Q: The target is a SpoIIAA-like protein from Thermosporothrix: MYSFNEEQWPIVSIHNDGETTLADMEEHIAFWERCLARQEPFGVLLTQNGEAQQSSKEVRALSNQWRLANKPRIAQYCAGMAMVTTSSKMLALYKPIAAMIARKSMGCPGQIFTSKEQARSWLMQHIERLTFLYTTRD

The starting binder is a nanobody: EVQLVESGGGLVQPGGSLRLSCTASGMTVSGRNVGWYRQAPGNQRELAATITSGGSLNYADSVKGRFTISRDKNTVYLQMNSLKPEDTAVYYCHLEITGLFGLDLDYWGQGTQVTVSS

The two are predicted to dock like this:
């Protein structure tokens, strides 16, 4: 199940709490579509309860199809994804590969943090960089 | 980039043994959901053996007691003993990334052929 918050635009928040159903993934995609439809730079702050559970084949297929089709749009407007966790296990497992996976899977920068404050600062820095690129075009 | 490369397949007589290896480039396999799946001609790909991120081992009933999955830092292994003709299949290495940025990703190797015949 996902919770979404866009009240602090250009930083939006996604929280994952428990198992992901097909309907949950459809809502997740709809949220991404709303963010991308604004056609301006934004950053995503991600949190989750505990360690994530594997989703069904159908949910993974839906997510993968949407992501691959929309990777150019995500690369254009998503300035970065910042995941926040205090789990030492998650940090050891994913911090070394976070940037590679974000770029390969979503087309944007990615990083893991232990503090929301550090994550938000990193996101704003990347949003400002992407915004600068748009304003320096002829 | 993540790439999975299998090796160790081949032709073996019934009752024989093979050891499959899958080397992951670009990441470690320890602490991840990894496994081996197999697909015989005309059949769907089916689970043979998996190791969860928590270290739990899961086997298909048809291979319990004969197959052993293990891993080191970069390589997943499948020790296959007491092989039977019905074990003939292409064996695929599988790796999952779960929960990173809310993603649930699957990586597959190219497969290695195992043939058990007299």
């Amino acid at each position: 199940m996902y919770s979404f918050n866009e009240e602090q635009w250009p930083i939006v928040s996604i929280h994952n709490d428990g198992e992901t159903t097909l309907a949950d993934m459809e809502e997740h995609i709809a949220f991404w579509e709303r963010c991308l439809a604004r056609q301006e730079p934004f950053g995503v702050l991600l949190t989750q309860n505990g360690e994530a559970q594997q989703s069904s084949k159908e949910v993974r297929a839906l997510s993968n199809q949407w992501r691959l089709a929309n990777k150019p749009r995500i690369a254009q407007y998503c300035a970065g994804m910042a995941m926040v966790t205090t789990s030492s296990k998650m940090l050891a497992l994913y911090k070394p590969i976070a940037a590679m996976i974000a770029r390969k899977s979503m087309g944007c920068p990615g990083q893991i943090f232990t503090s929301k404050e550090q994550a938000r600062s990193w996101l704003m820095q990347h949003i400002e960089r992407l915004t600068f690129l748009y304003t320096t075009r002829d | 980039e993540v790439q999975l490369v299998e090796s160790g397949g081949g032709l073996v007589q019934p009752g024989g043994s093979l050891r499959l290896s899958c080397t992951a480039s670009g990441m470690t396999v320890s602490g991840r959901n990894v496994g081996w799946y197999r697909q015989a001609p005309g059949n769907q790909r089916e689970l043979a053996a998996t190791i969860t991120s928590g270290g739990s081992l899961n086997y298909a009933d048809s291979v319990k007691g004969r197959f052993t999955i293990s891993r080191d830092k970069n390589t997943v292994y499948l020790q296959m003993n007491s092989l039977k003709p019905e074990d003939t299949a292409v064996y695929y290495c599988h790796l999952e990334i779960t929960g990173l940025f809310g993603l649930d990703l699957d990586y597959w190797g190219q497969g290695t052929q195992v043939t058990v015949s007299s």

Where do they meet?

A: At a largely helical site. The binder's CDR3 sets L100 and F101 against a hydrophobic patch that includes target M81, M83, Y94 and A98, while its acidic residues meet target Q54 and R60. CDR1 lies beside target L93 and I97. Numbering is sequential along each chain, with no antibody scheme. All the complexes are modelled, so structures and binding outcomes alike are predictions, not measurements.

Q: Does T98M/F101N improve, impair or maintain binding?

A: It likely impairs it severely, and no reliable pose emerges. In the starting design, binder F101 nestles among target M81, M83, A98 and A102, and binder T98 touches target A52. Polar asparagine probably suits that greasy pocket poorly, though either substitution could contribute.

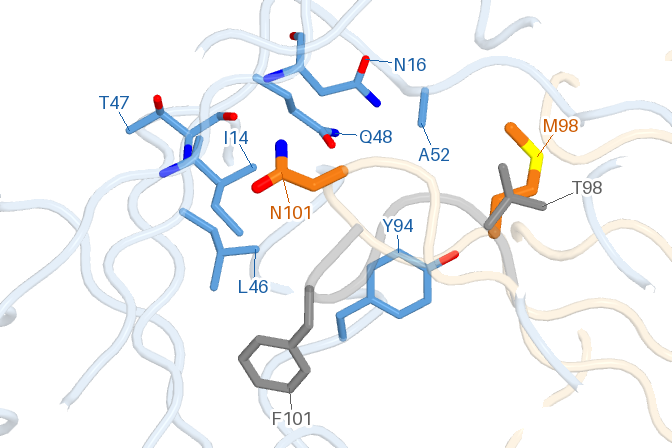
T98M/F101N overlaid on the earlier pose near target L46, A52 and Y94, with old side chains gray, new ones orange and target residues blue. Throughout, dashed lines are the polar contacts of just the one model drawn; the text counts only contacts that most of the models share.

Q: Is T98P/L100F an upgrade over the baseline?

A: No, it's a large predicted downgrade. Binder P98 keeps the backbone hydrogen bond to target Y94 but touches Q54 instead of A52. Binder F100 retains leucine's contacts except target I112. A stiffer backbone or a bulkier ring may fit badly.

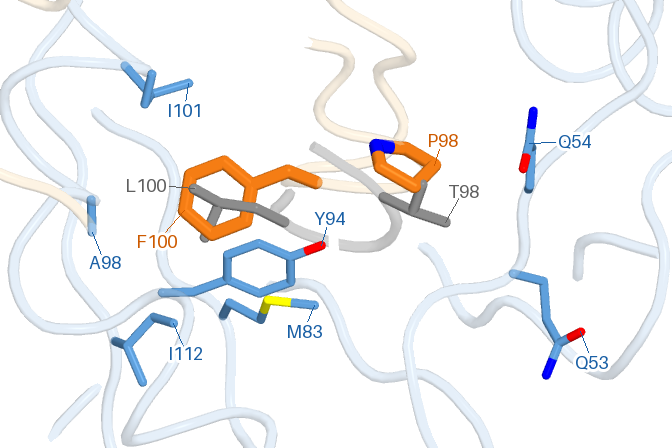
T98P/L100F with target Q54, Y94, A98, I101 and I112.

Q: In the model, does G99M/L103Q tighten or loosen the complex?

A: It loosens it greatly. Binder M99 presses on target N16 and A52 where glycine made little contact, and neighboring L100 loses target A98. Binder Q103 keeps target M106, reaches R67 and hydrogen-bonds to S63. These additions may not repay crowding the loop or giving up a hydrophobic leucine.

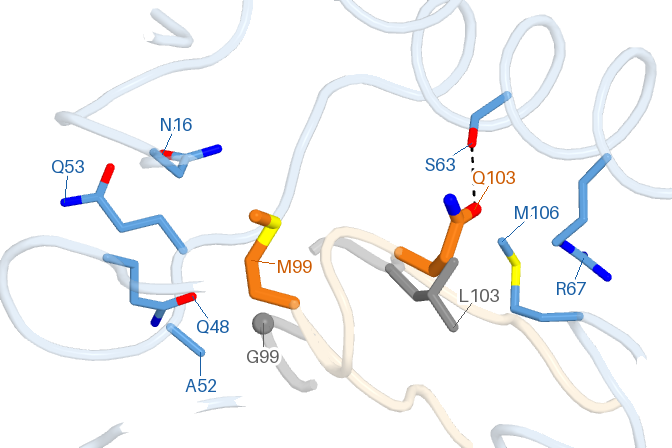
G99M/L103Q with target N16, A52, S63, R67 and M106.

Q: Would the nanobody bind better or worse after G31S/E96S?

A: Neither; predicted binding is similar, so the baseline stays. Binder position 31 only grazes target L93 either way. Binder S96 gives up glutamate's hydrogen bond to target Q54, which suggests that bond is dispensable.

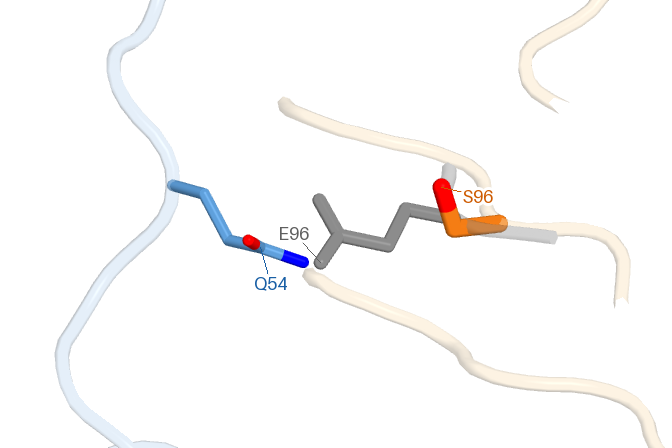
E96S beside target Q54.

Q: How does binding shift, if at all, with G31W?

A: The prediction shifts downward. Despite its size, tryptophan hardly engages target L93, just like glycine. Binder R32 stops packing against that leucine, a loss that may outweigh new contacts from binder M27 and Y107 to target M100 and K104.

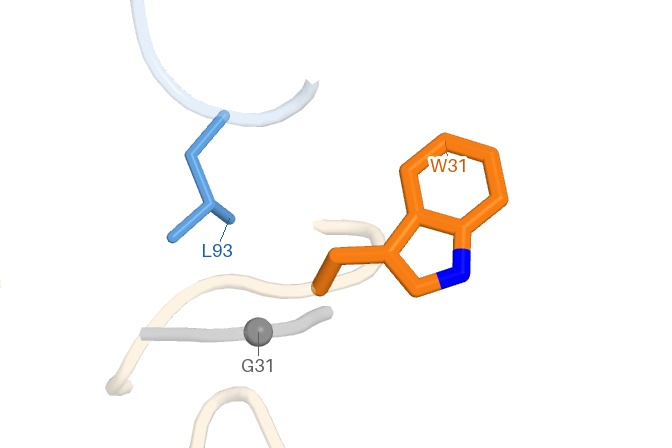
G31W beside target L93.

Q: I only have budget for variants that improve binding. Does L103K qualify?

A: It doesn't; predicted binding falls sharply, with no dependable pose. Binder L103 rests against target M106, and lysine would plausibly pay a heavy price for burying its charge there.

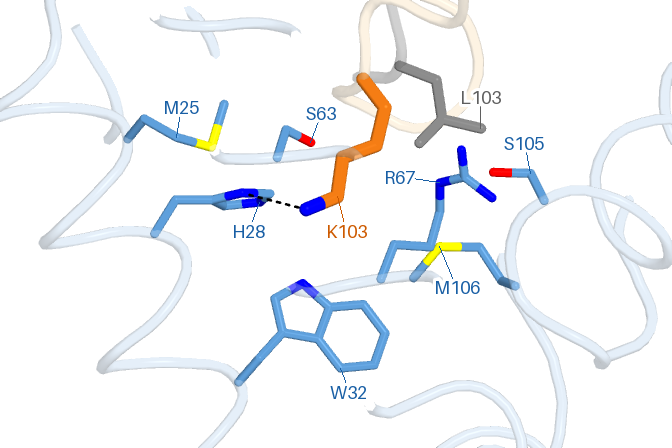
L103K with target H28, R67 and M106.

Q: What is your estimate for S30T/D104P?

A: It likely improves binding, and becomes the baseline. Binder D104 hydrogen-bonded to target S55; proline gives that up, stays against R60 and adds M25 and S63. Its nonpolar ring may also steady the loop. Elsewhere, binder E1 gains a salt bridge to target R67 and a backbone bond to K104, and binder M27 reaches target M100. Binder position 30 still just brushes target L93, but the two substitutions' effects can't be separated.

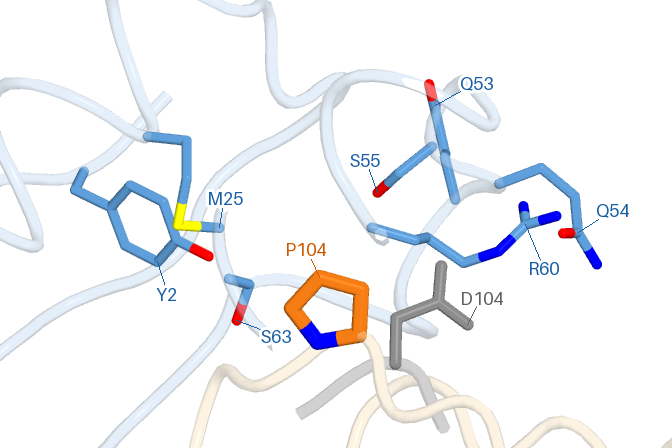
D104P with target M25, S55, R60 and S63.

Q: Is G102S an upgrade on that baseline?

A: No, it's a predicted downgrade. The backbone hydrogen bond to target Y2 survives, but binder E1 and M27 lose their newly gained contacts, with E1 pairing with target K104 by charge instead. Glycine may allow a loop shape that serine strains.

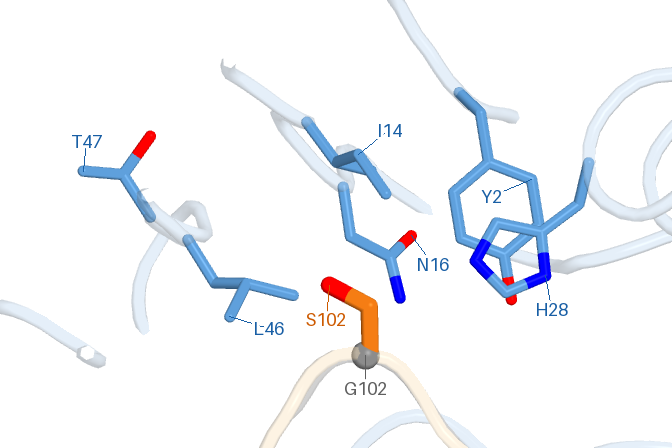
G102S with target Y2, H28 and L46.

Q: Does E96S/D106Y tighten or loosen the modelled complex?

A: It loosens it drastically, leaving the pose uncertain. Binder E96 and D106 both form salt bridges with target R60 in the baseline, and this variant removes both charges. E96S seemed tolerated earlier, so suspicion falls on D106Y or the combined loss.

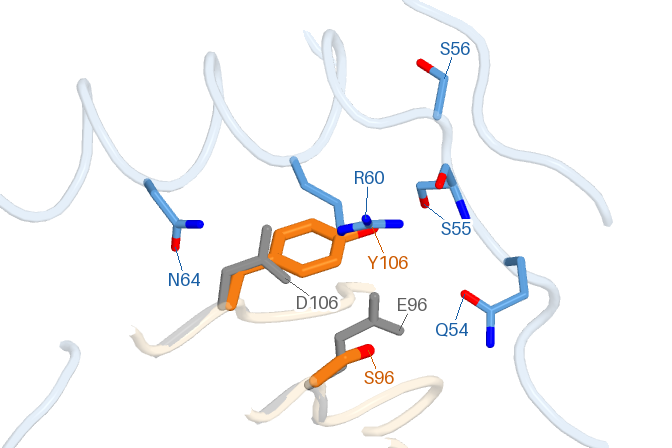
E96S/D106Y overlaid on the earlier pose near target Q54, R60 and N64.

Q: Would binding be better or worse after E96Q?

A: Better, by prediction, and it is carried forward. Glutamine surrenders the salt bridge and only skims target R60, while binder D106 gains a hydrogen bond to target N64. Perhaps one acid is enough beside that arginine, and a neutral neighbor lets D106 settle better.

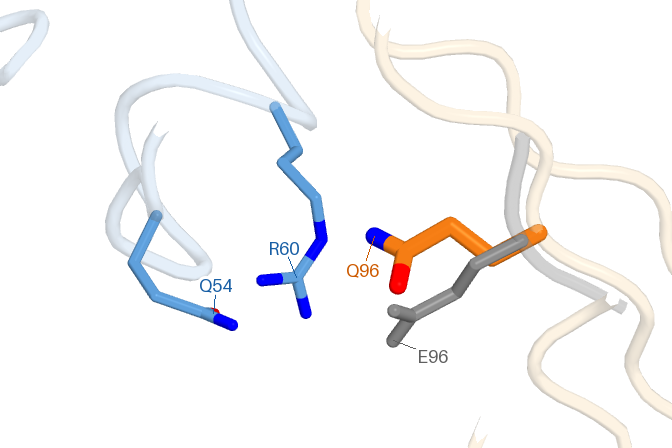
E96Q with target Q54 and R60.

Q: Which way, if any, does I97V/L103K shift binding?

A: Steeply downward in the model, with no trustworthy pose. Valine shortens binder I97, which lay against target Y94 and I101, and lysine again replaces the leucine on target M106. L103K was damaging alone, so valine's share is unknown.

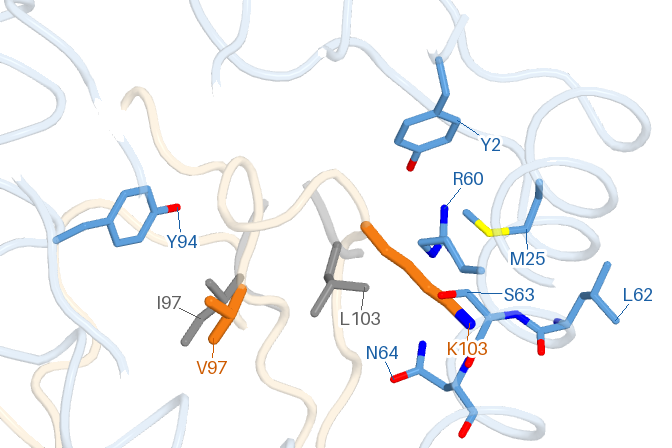
I97V/L103K overlaid on the earlier pose near target M25, S63 and Y94.

Q: Does T30I/F101L earn a place in my budget?

A: It doesn't; expected binding plunges, and the binder can't be placed with confidence. Binder T30 made little contact, whereas F101 filled the pocket lined by target L46, M81, M83 and A102. Leucine is hydrophobic too, but may lack the size and shape needed, although T30I could share the blame.

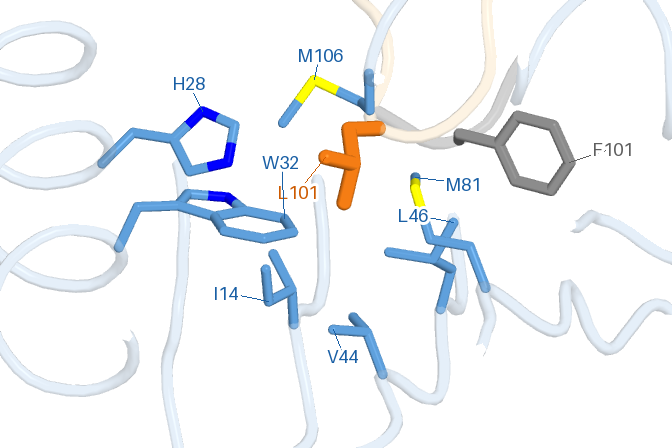
F101L with target L46, M81 and M106.

Q: Would you expect M27V to improve, impair or maintain binding?

A: It likely impairs it badly. Methionine spans target I97 and M100, while the shorter valine reaches only I97. Binder E1 also loses its salt bridge to target R67, and binder P104 its backbone bond to target N64. Reach seems to matter here.

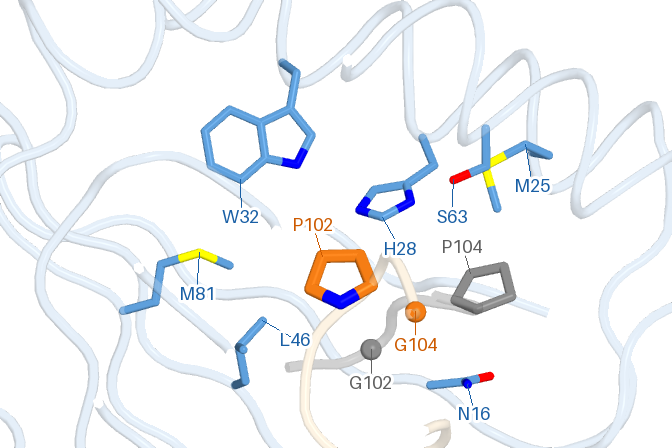
G102P/P104G, a separate variant, with target M25, H28 and S63.

Q: And is G102P/P104G an upgrade over the same baseline?

A: No, it's a major predicted downgrade, without a convincing pose. Binder G102 hydrogen-bonded through its backbone to target Y2, and binder P104 lay against target M25, R60 and S63. The swap probably stiffens the loop where it needs freedom and removes a ring where it needs support.

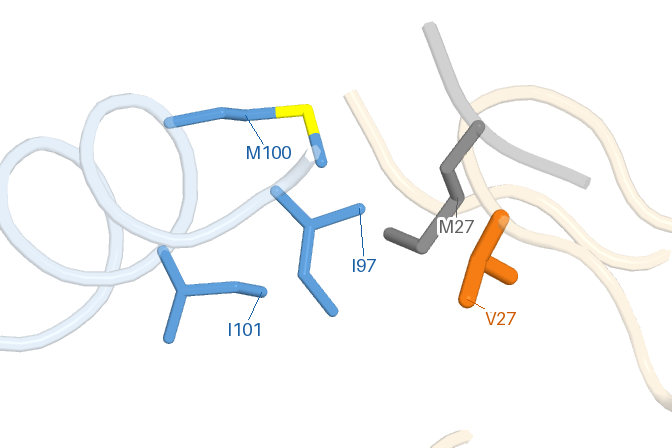
For comparison, M27V with target I97, M100 and I101.

Q: In the model, does R32F/L105F tighten or loosen the complex?

A: It tightens it, and both substitutions join the baseline. Binder R32 offered a hydrogen bond to the backbone of target L93; phenylalanine instead covers target L93, Y94 and I97. Binder F105 keeps leucine's contact with target R67 and adds I101, S105 and M106. Both rings seem suited to these largely nonpolar surfaces, though neither can be credited alone.

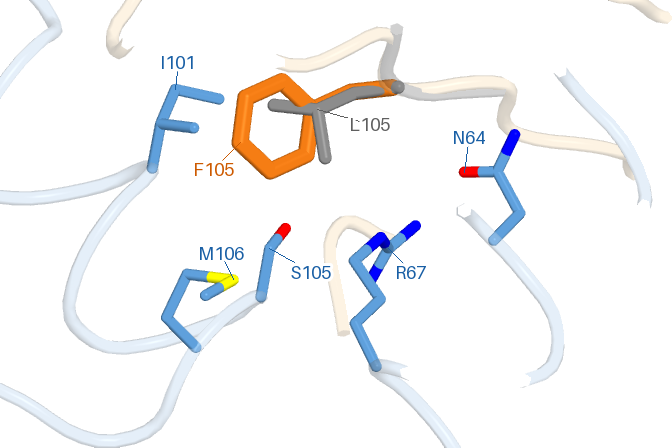
L105F with target R67, I101, S105 and M106.

Q: Would it bind better or worse after L103I?

A: Much worse, according to the prediction. Isoleucine keeps target M106 but trades H28 for R67 and M81, and binder E1 loses target R67 and L68. Branching next to the backbone may fit poorly even when hydrophobicity is preserved.

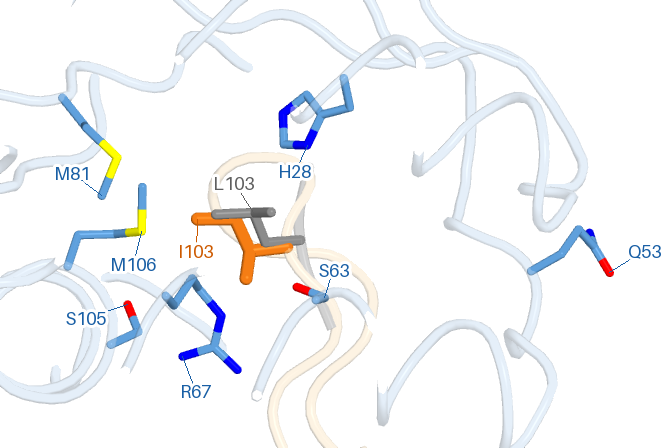
L103I with target H28, R67, M81 and M106.

Q: How does binding shift with M27V/L103F?

A: Computed binding shifts downward. Binder F103 keeps target H28 and M106 and adds M25, W32 and W66, but binder V27 holds only target M100, losing I97. The drop is milder than for M27V alone, so the ring might compensate, but the baselines differ.

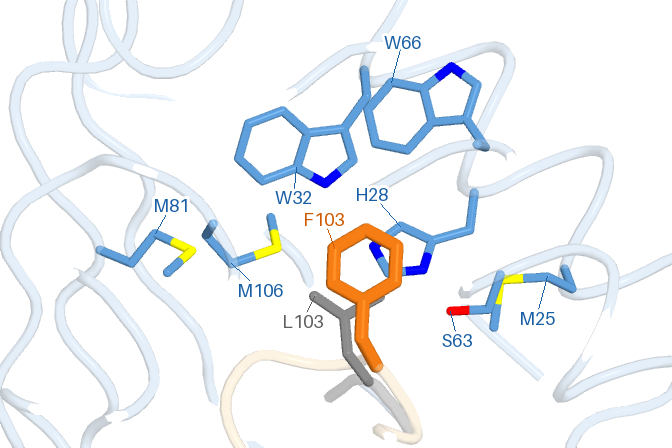
L103F with target M25, H28, W32, W66 and M106.

Q: Does G31M/F101N qualify for my budget?

A: It doesn't; predicted binding goes far down and the pose shifts. Binder M31 reaches target E51, K89 and L93, where glycine scarcely touched. Binder N101 keeps target M81 and finds H28 and W32, but abandons the rest of phenylalanine's pocket, probably the greater cost.

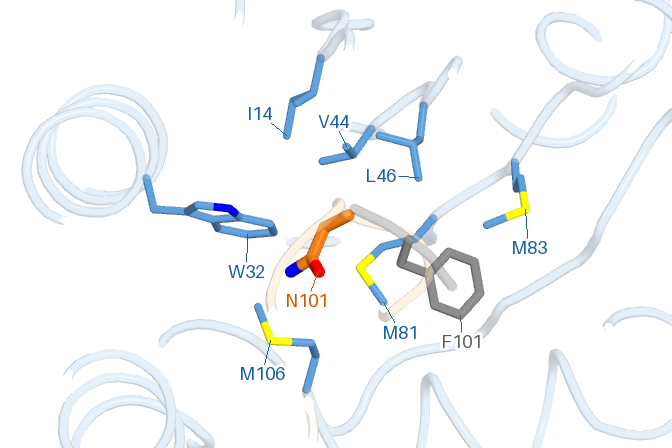
F101N with target W32, L46, M81 and M83.

Q: Which design comes out best overall?

A: The one carrying S30T/R32F/E96Q/D104P/L105F, predicted to bind far better than the start, with a confidently modelled interface: EVQLVESGGGLVQPGGSLRLSCTASGMTVTGFNVGWYRQAPGNQRELAATITSGGSLNYADSVKGRFTISRDKNTVYLQMNSLKPEDTAVYYCHLQITGLFGLPFDYWGQGTQVTVSS

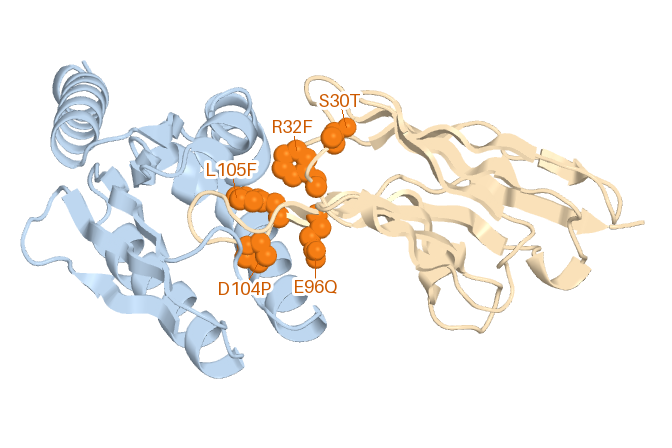
The final complex, with the target pale blue, the binder pale orange and the substituted side chains as orange spheres.

Q: What does this target want from a binder?

A: The predictions favor a hydrophobic CDR3 of precise shape: binder L100 against target Y94, F101 in the pocket around target M81 and M83, L103 against target H28 and M106, and F105 across target R67 and I101. They favor glycine at binder positions 99 and 102 and proline at 104. Beside target R60, they prefer the binder's acidic D106 with a neutral Q96. In CDR1, a long M27 and an aromatic F32 cover the target from L93 to M100.

They argue against variants that shrink binder M27 or F101, make 101 or 103 polar, put isoleucine at 103 or tryptophan at 31, or remove both acids facing target R60. Several of these lessons rest on paired substitutions, and extra contacts alone don't ensure stronger predicted binding.